Client: The site features an aspartate exposed on a helix of the target, an Actinomycetota protein of the TfoX/Sxy family. How does my nanobody meet it?

The target sequence is MTAQTPQEALARRIRRVLAGRQTREVSMFGGLSFMVDESLAVAARRDGSLLVRVDPAERDEVMQRPGAGPALMKSGRAMGDGWLAVAPDAVVDDDAVGFWVDVGLAARPQ

The starting nanobody is QVQLVESGGGLVQPGRSLRLSCAASGYTYKYASMAWYRQAPGKQRELVASIWSDGNANYADSVKGRFTISRDNGKNTVYLQMNSLKPEDTAVYYCNVGYTDYWGQGTQVTVSS

The predicted pose of the binder on its target:
Amino acid sequence: MTAQTPQEALARRIRRVLAGRQTREVSMFGGLSFMVDESLAVAARRDGSLLVRVDPAERDEVMQRPGAGPALMKSGRAMGDGWLAVAPDAVVDDDAVGFWVDVGLAARPQ
Amino acid sequence: QVQLVESGGGLVQPGRSLRLSCAASGYTYKYASMAWYRQAPGKQRELVASIWSDGNANYADSVKGRFTISRDNGKNTVYLQMNSLKPEDTAVYYCNVGYTDYWGQGTQVTVSS
Repeated sequence: MTAQTPQEALARRIRRVLAGRQTREVSMFGGLSFMVDESLAVAARRDGSLLVRVDPAERDEVMQRPGAGPALMKSGRAMGDGWLAVAPDAVVDDDAVGFWVDVGLAARPQ
Repeated sequence: QVQLVESGGGLVQPGRSLRLSCAASGYTYKYASMAWYRQAPGKQRELVASIWSDGNANYADSVKGRFTISRDNGKNTVYLQMNSLKPEDTAVYYCNVGYTDYWGQGTQVTVSS
């Protein structure tokens, strides 16, 4: 068996956390996006970081958690205040992934 | 410092109802998932119901159709409506912010036959 990529490992954790929800996985935004009820909640990036949708009004508060930071596009430009990224070492277990998935679920446009 | 305070427990007869509340304070992302667990004497803590930040709910088979979890968006409060209570529902009920170590102190529910 070949070793999983960081993205594949994170995707498996996201699937476990979302096991009870109807989801769709789509390659977009440079990674693997998890659509819940047809809205993007989170994405697993190739480097193993988690891209998370966030309410701009709540962004500063949730960024206080370890590993959270600005979300950057491949170009290096910031994605804006509706997004954050969580470092790979901060999303290595299901508890951490679960928290961030809920942040993304709550922030989706309704 | 997140604080979770459960309330609404008590002693009731079988077939009666109780409504549990859990108020979260301190840091709580207002859309975080919430859950109710219970622990009877000599047993392991078990999940009773959970509700995700978008309102989607899950239930243990033993309580489906009798218990309803709900949340008040923006108040960081989760509720558990417990109908048709049975003696086997006797336990300490704990609320939890999903996938975290943030727990309340628990509220006792006793259903005496």

Consultant: That is the target's Asp102, and the nanobody's Ser33 in CDR1 and Ser53 in CDR2 hydrogen-bond to it. Numbering runs sequentially along each chain, with no antibody scheme. Every structure and change in binding here is computed, and none is measured.

Client: What does Asp54→Trp in CDR2 do?

Consultant: Predicted affinity is lower, so the starting sequence remains the working design. Asp54 forms salt bridges with the target's Arg21 and Arg108, despite the like charge of nearby Asp37. Tryptophan cannot pair charges with them, and the variant has no reliable pose.

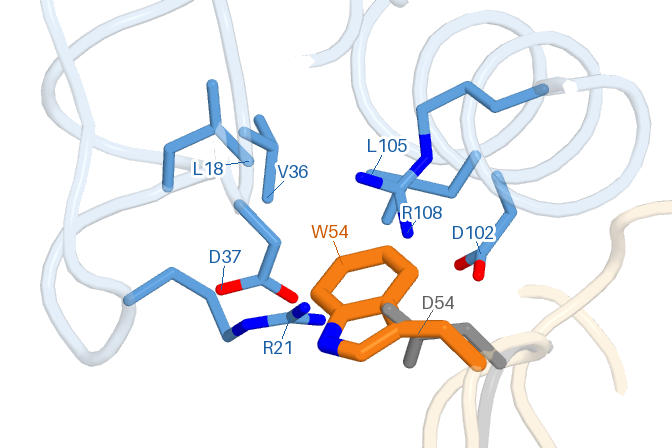
Asp54→Trp laid onto the earlier pose near the target's Arg21 and Arg108, with the old side chain gray, the new one orange and target residues blue. Only one of the repeated predictions is pictured each time, with dashes for its possible hydrogen bonds; the text counts only contacts that most of the models share.

Client: And Asn58→Lys, also in CDR2?

Consultant: It is a better predicted binder and becomes the working design. Asn58 has no steady target contact, and lysine only grazes the target's Ala19, which explains little. Elsewhere, the nanobody's Thr28 gains a hydrogen bond to the target's Glu61 as Tyr27 loses its contact there, and Tyr31 settles against the target's Phe99. The benefit may be indirect.

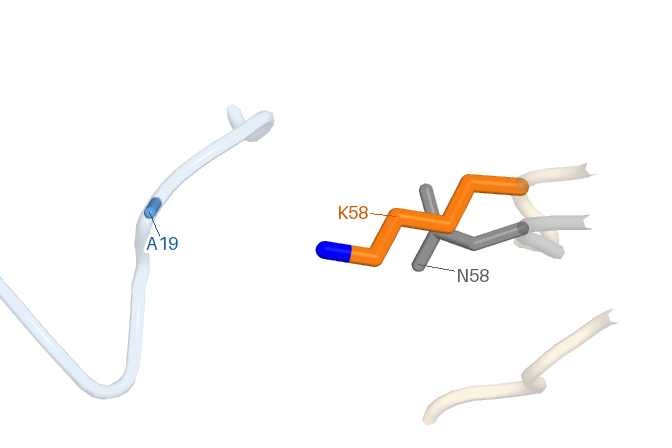
Asn58→Lys beside the target's Ala19.

Client: How does Asp54→Trp fare with Lys58 in place?

Consultant: Predicted affinity is much lower. Here Asp54 rests against the target's Leu105 as well as bridging the arginines. Tryptophan might seem to suit a leucine, but it gives up the charge, and again no dependable pose emerges.

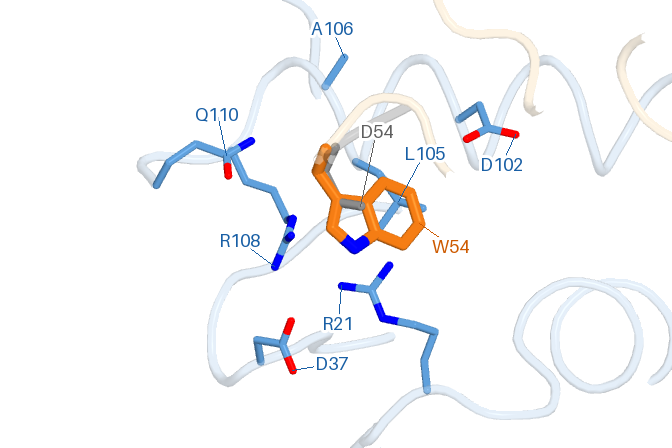
Asp54→Trp laid onto the earlier pose near the target's Arg21, Leu105 and Arg108.

Client: What about Trp52→Tyr in CDR2?

Consultant: That is inferior by the score. Trp52 lies against the target's Arg21 and Leu105. Tyrosine is still aromatic, but its smaller ring probably covers them less well. Its own placement is uncertain.

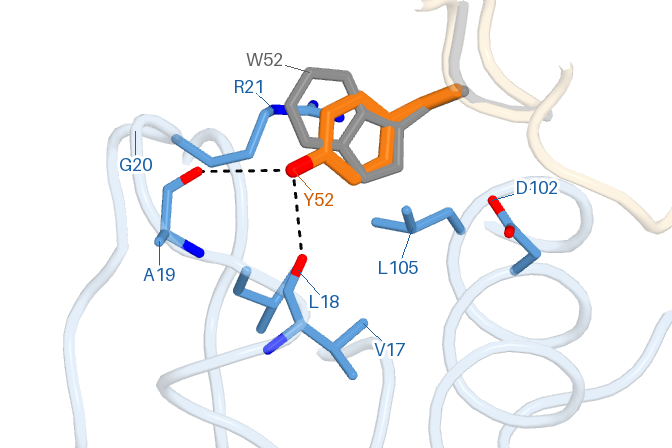
Trp52→Tyr with the target's Arg21 and Leu105.

Client: What happens with Ser33→Ala?

Consultant: It is predicted to destabilize the complex greatly. Ser33 hydrogen-bonds to the target's Asp102 through both backbone and side chain. Alanine removes only the hydroxyl, yet the model can no longer place the nanobody with confidence, which suggests that this group helps anchor it.

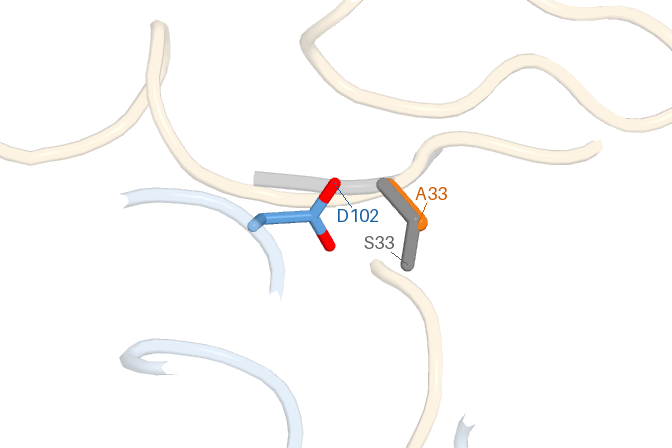
Ser33→Ala beside the target's Asp102.

Client: In CDR3, what does Tyr99→Gln do?

Consultant: It makes a poorer predicted binder. Tyr99 hydrogen-bonds to the backbone of the target's Val17 and sits against Val17, Asp95 and Gly98. Glutamine can form hydrogen bonds but has no broad ring to lay on that surface, a possible reason why its pose is unresolved.

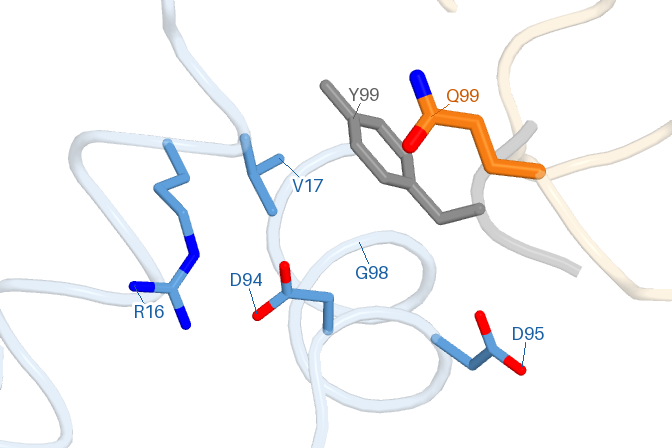
Tyr99→Gln laid onto the earlier pose near the target's Val17, Asp95 and Gly98.

Client: And Tyr99→Leu?

Consultant: Predicted affinity is far lower. Leucine offers a nonpolar surface for the target's Val17, but it is shorter than tyrosine and its side chain cannot hydrogen-bond. No trustworthy pose results, and hydrophobicity alone appears insufficient.

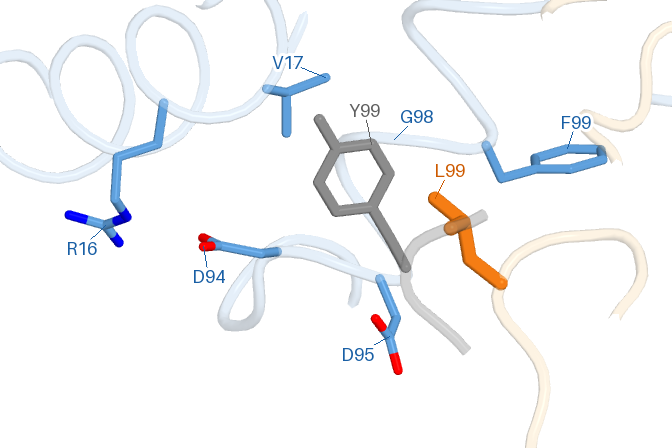
Tyr99→Leu near the target's Val17, Asp95 and Gly98.

Client: How does Trp52→Lys turn out?

Consultant: By the score it is far inferior, and its binding mode is unclear. A flexible, positive chain replaces the flat ring that lies against the target's positive Arg21. Lost packing probably hurts at this position in general, and charge repulsion may add to it here.

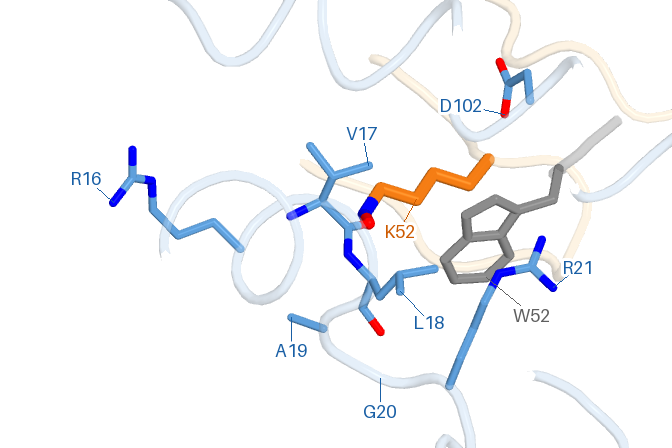
Trp52→Lys near the target's Val17, Leu18 and Arg21.

Client: What comes of Asp54→Tyr?

Consultant: A much poorer predicted binder. Aromatic rings can stack on arginines, but this neutral one apparently cannot replace the salt bridges to the target's Arg21 and Arg108. The prediction settles on no firm pose.

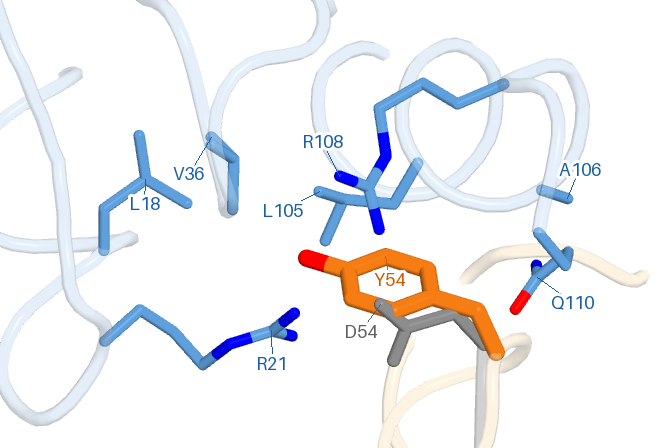
Asp54→Tyr laid onto the earlier pose near the target's Arg21, Leu105 and Arg108.

Client: And Asp54→Ala?

Consultant: This trial is predicted to destabilize the complex strongly, again with the pose in doubt. Alanine is too small to crowd anything, so bulk alone cannot account for the results here. All three replacements remove the negative charge facing the target's arginines, which makes that the likeliest cause.

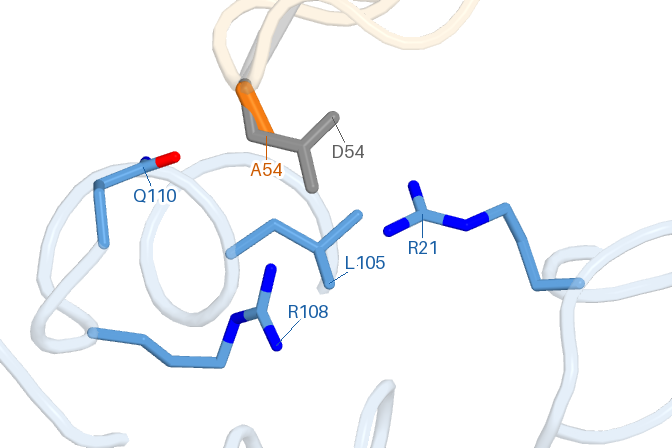
Asp54→Ala laid onto the earlier pose near the target's Arg21 and Arg108.

Client: What does Tyr99→Ser give?

Consultant: Lower predicted affinity. Serine keeps a hydroxyl, but holds it close to the nanobody's backbone, presumably too far from the target's Val17, and offers little surface for packing. There is no reliable pose to check that against.

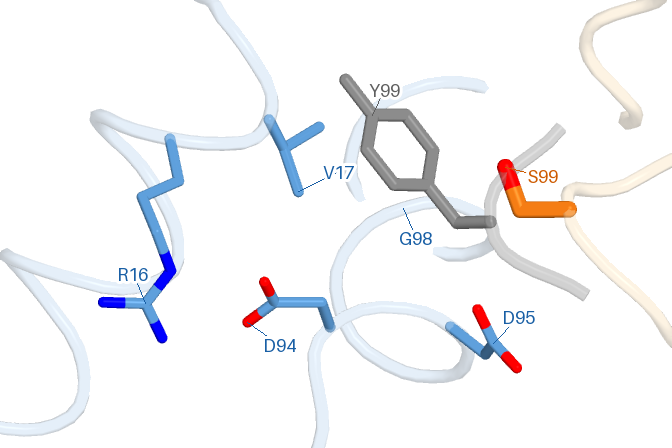
Tyr99→Ser near the target's Val17 and Asp95.

Client: And Ser33→Tyr?

Consultant: It is a far poorer predicted binder, with no convincing placement. Serine's hydroxyl meets the target's Asp102 at short range, whereas tyrosine carries its hydroxyl at the far end of a ring and probably overshoots.

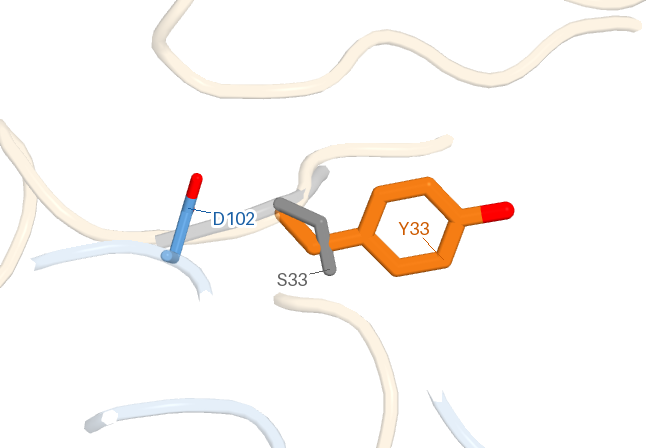
Ser33→Tyr beside the target's Asp102.

Client: What about Asn56→Phe in CDR2?

Consultant: Predicted affinity is about the same, so it is not carried forward. Phenylalanine leans on the target's Arg21 just as asparagine does. The nanobody's Trp52 gains contact with the target's Leu18, and Lys58 hydrogen-bonds to the backbone of Ala19, but Tyr31 leaves the target's Phe99. These shifts may cancel out.

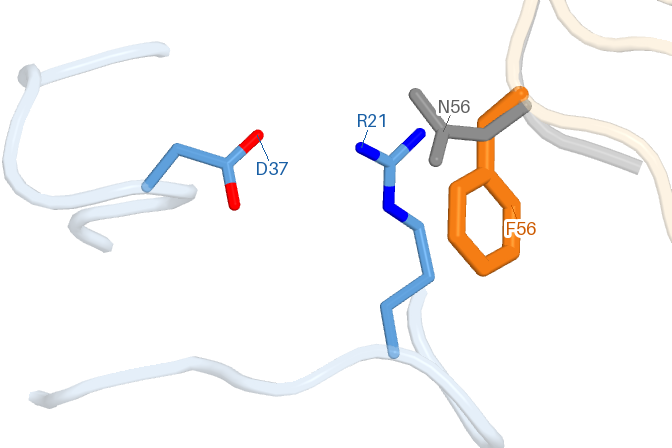
Asn56→Phe with the target's Arg21 and Asp37.

Client: How does Ser33→Thr fare?

Consultant: It is predicted to stabilize the complex greatly, and it joins Lys58 in the working design. Threonine keeps serine's backbone and side-chain hydrogen bonds to the target's Asp102. Around it, the nanobody's Trp52 gains a hydrogen bond to the backbone of the target's Val17 and contact with Leu18, while Tyr31 meets the target's Ala106. Thr28 loses its hydrogen bond to the target's Glu61, and Lys30 and Tyr31 lose packing against the target's Glu58.

Unlike alanine or tyrosine, threonine holds a hydroxyl at serine's distance from the backbone. Its extra methyl may steady that group and seat the neighboring loops better.

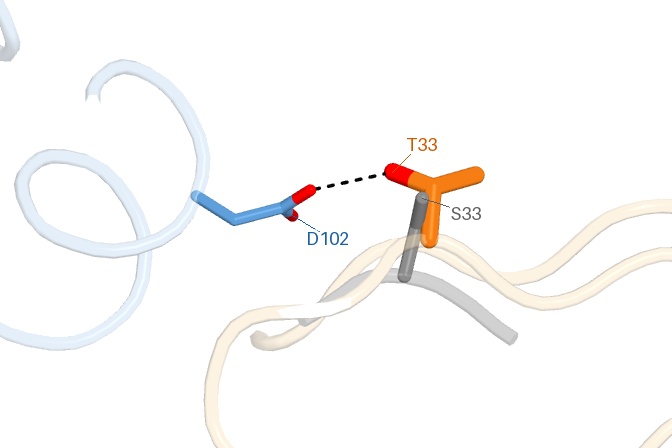
Ser33→Thr beside the target's Asp102.

Client: And Asn56→Gly?

Consultant: Predicted affinity is much higher, and the working design takes this substitution too. The contacts do not explain it, since asparagine rests on the target's Arg21 and glycine hardly reaches it. With phenylalanine making little difference, side-chain packing here seems dispensable. Glycine allows backbone angles that strain other residues, so it may relax the CDR2 turn that presents Trp52, Ser53 and Asp54.

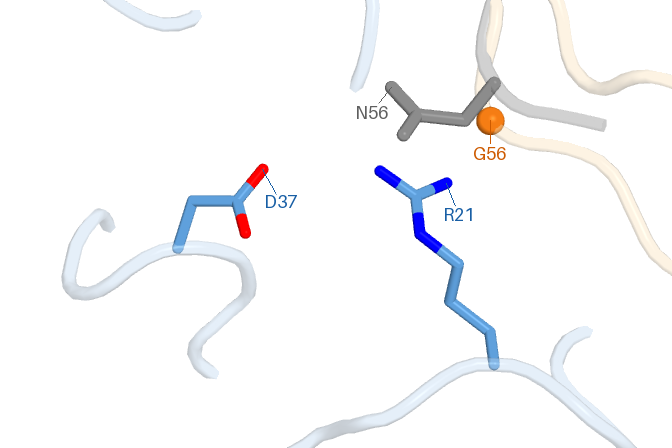
Asn56→Gly with the target's Arg21 and Asp37.

Client: What does Thr100→Asn in CDR3 do?

Consultant: The variant is inferior by the score. Threonine just brushes the target's Asp95, and asparagine makes no lasting contact. So small a loss is a weak explanation, and the branched threonine may instead help shape the loop next to Tyr99.

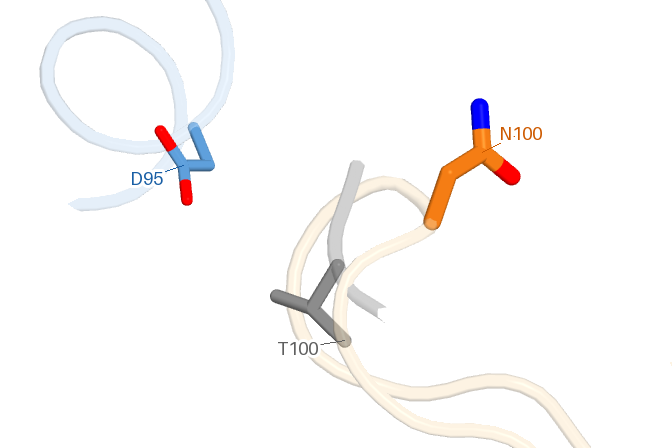
Thr100→Asn near the target's Asp95.

Client: And Lys30→Arg in CDR1?

Consultant: It is an equally good predicted binder, or nearly so, and Lys30 stays. Either side chain forms a salt bridge with the target's Glu58, so the charge seems to matter more than the group carrying it. The nanobody's Asp54 is no longer close to the target's Asp37, with no evident net benefit.

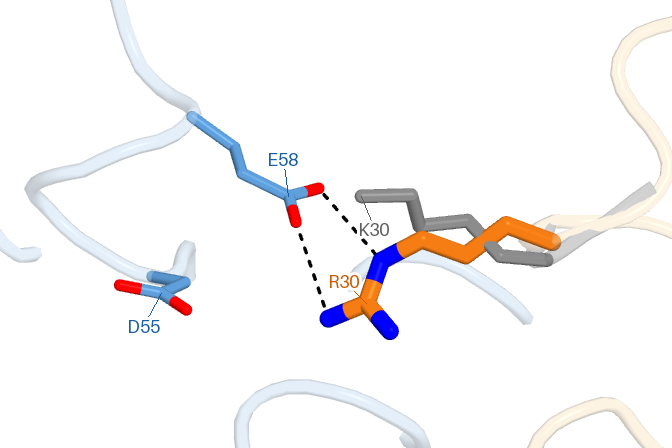
Lys30→Arg with the target's Asp55 and Glu58.

Client: What happens with Ala32→Pro in CDR1?

Consultant: It is predicted to destabilize the complex severely. Both residues make only glancing contact with the target's Asp102, but the loop's other contacts change. The nanobody's Tyr31 loses its packing against the target's Val62, Phe99 and Val103. Tyr29 moves onto the target's Phe99 and Asp102, and Thr28 hydrogen-bonds to the target's Arg65, apparently without making up the loss. Proline's rigid backbone probably pulls Tyr31 off its hydrophobic patch.

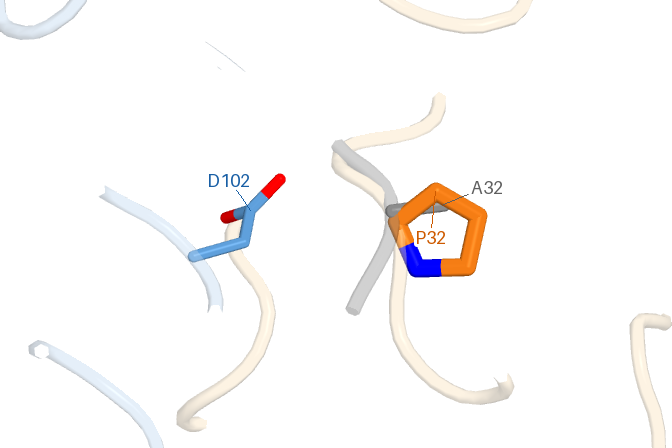
Ala32→Pro beside the target's Asp102.

Client: And Tyr99→Ile?

Consultant: Predicted affinity is far lower. In the working design, Tyr99 lies against the target's Val17 and Asp94 and hydrogen-bonds to the Val17 backbone. Isoleucine keeps only the Asp94 contact. Together with glutamine, leucine and serine, this suggests that the position needs tyrosine's combination of reach, ring and hydroxyl.

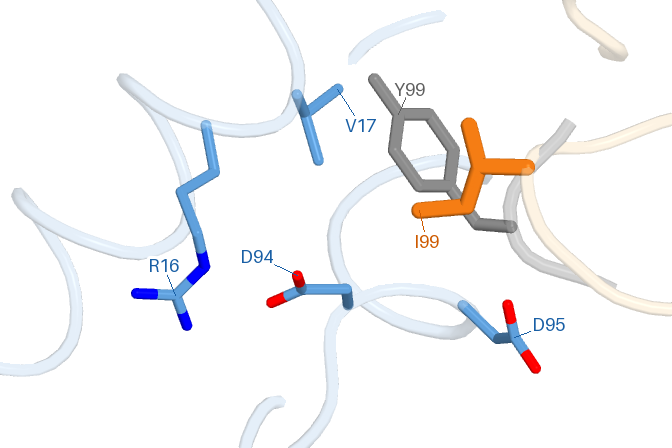
Tyr99→Ile near the target's Val17 and Asp94.

Client: Which design is best overall?

Consultant: The one carrying Ser33→Thr + Asn56→Gly + Asn58→Lys. It is a far better predicted binder than the start, and its interface is modelled with confidence. In that model, Lys58 hydrogen-bonds to the backbone of the target's Ala19.

Its sequence is QVQLVESGGGLVQPGRSLRLSCAASGYTYKYATMAWYRQAPGKQRELVASIWSDGGAKYADSVKGRFTISRDNGKNTVYLQMNSLKPEDTAVYYCNVGYTDYWGQGTQVTVSS

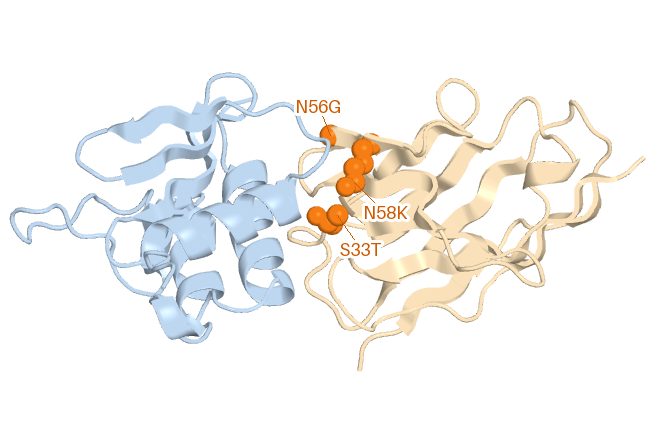
The whole final complex, with the target pale blue, the nanobody pale orange and the side chains that differ from the start as orange spheres.

Client: So what does this target want from a binder?

Consultant: The predictions favor short hydroxyl side chains at the target's Asp102, supplied by the nanobody's Thr33 and Ser53, though Ser53 is never varied. They favor a negative charge at nanobody position 54 for the target's Arg21 and Arg108, and a positive one at position 30, lysine or arginine, for the target's Glu58.

Aromatic residues carry the packing. The nanobody's Trp52 covers the target's Leu18, Arg21 and Leu105, its Tyr99 reaches the target's Val17, and both hydrogen-bond to the Val17 backbone. Its Tyr31, also never varied, fills the target patch formed by Val62, Phe99, Val103 and Ala106. In supporting positions on the nanobody, the predictions prefer glycine at 56, lysine at 58 and threonine at 100.

They argue against neutralizing Asp54, replacing Trp52 or Tyr99 with smaller side chains, removing or displacing the hydroxyl at position 33, and putting proline at position 32.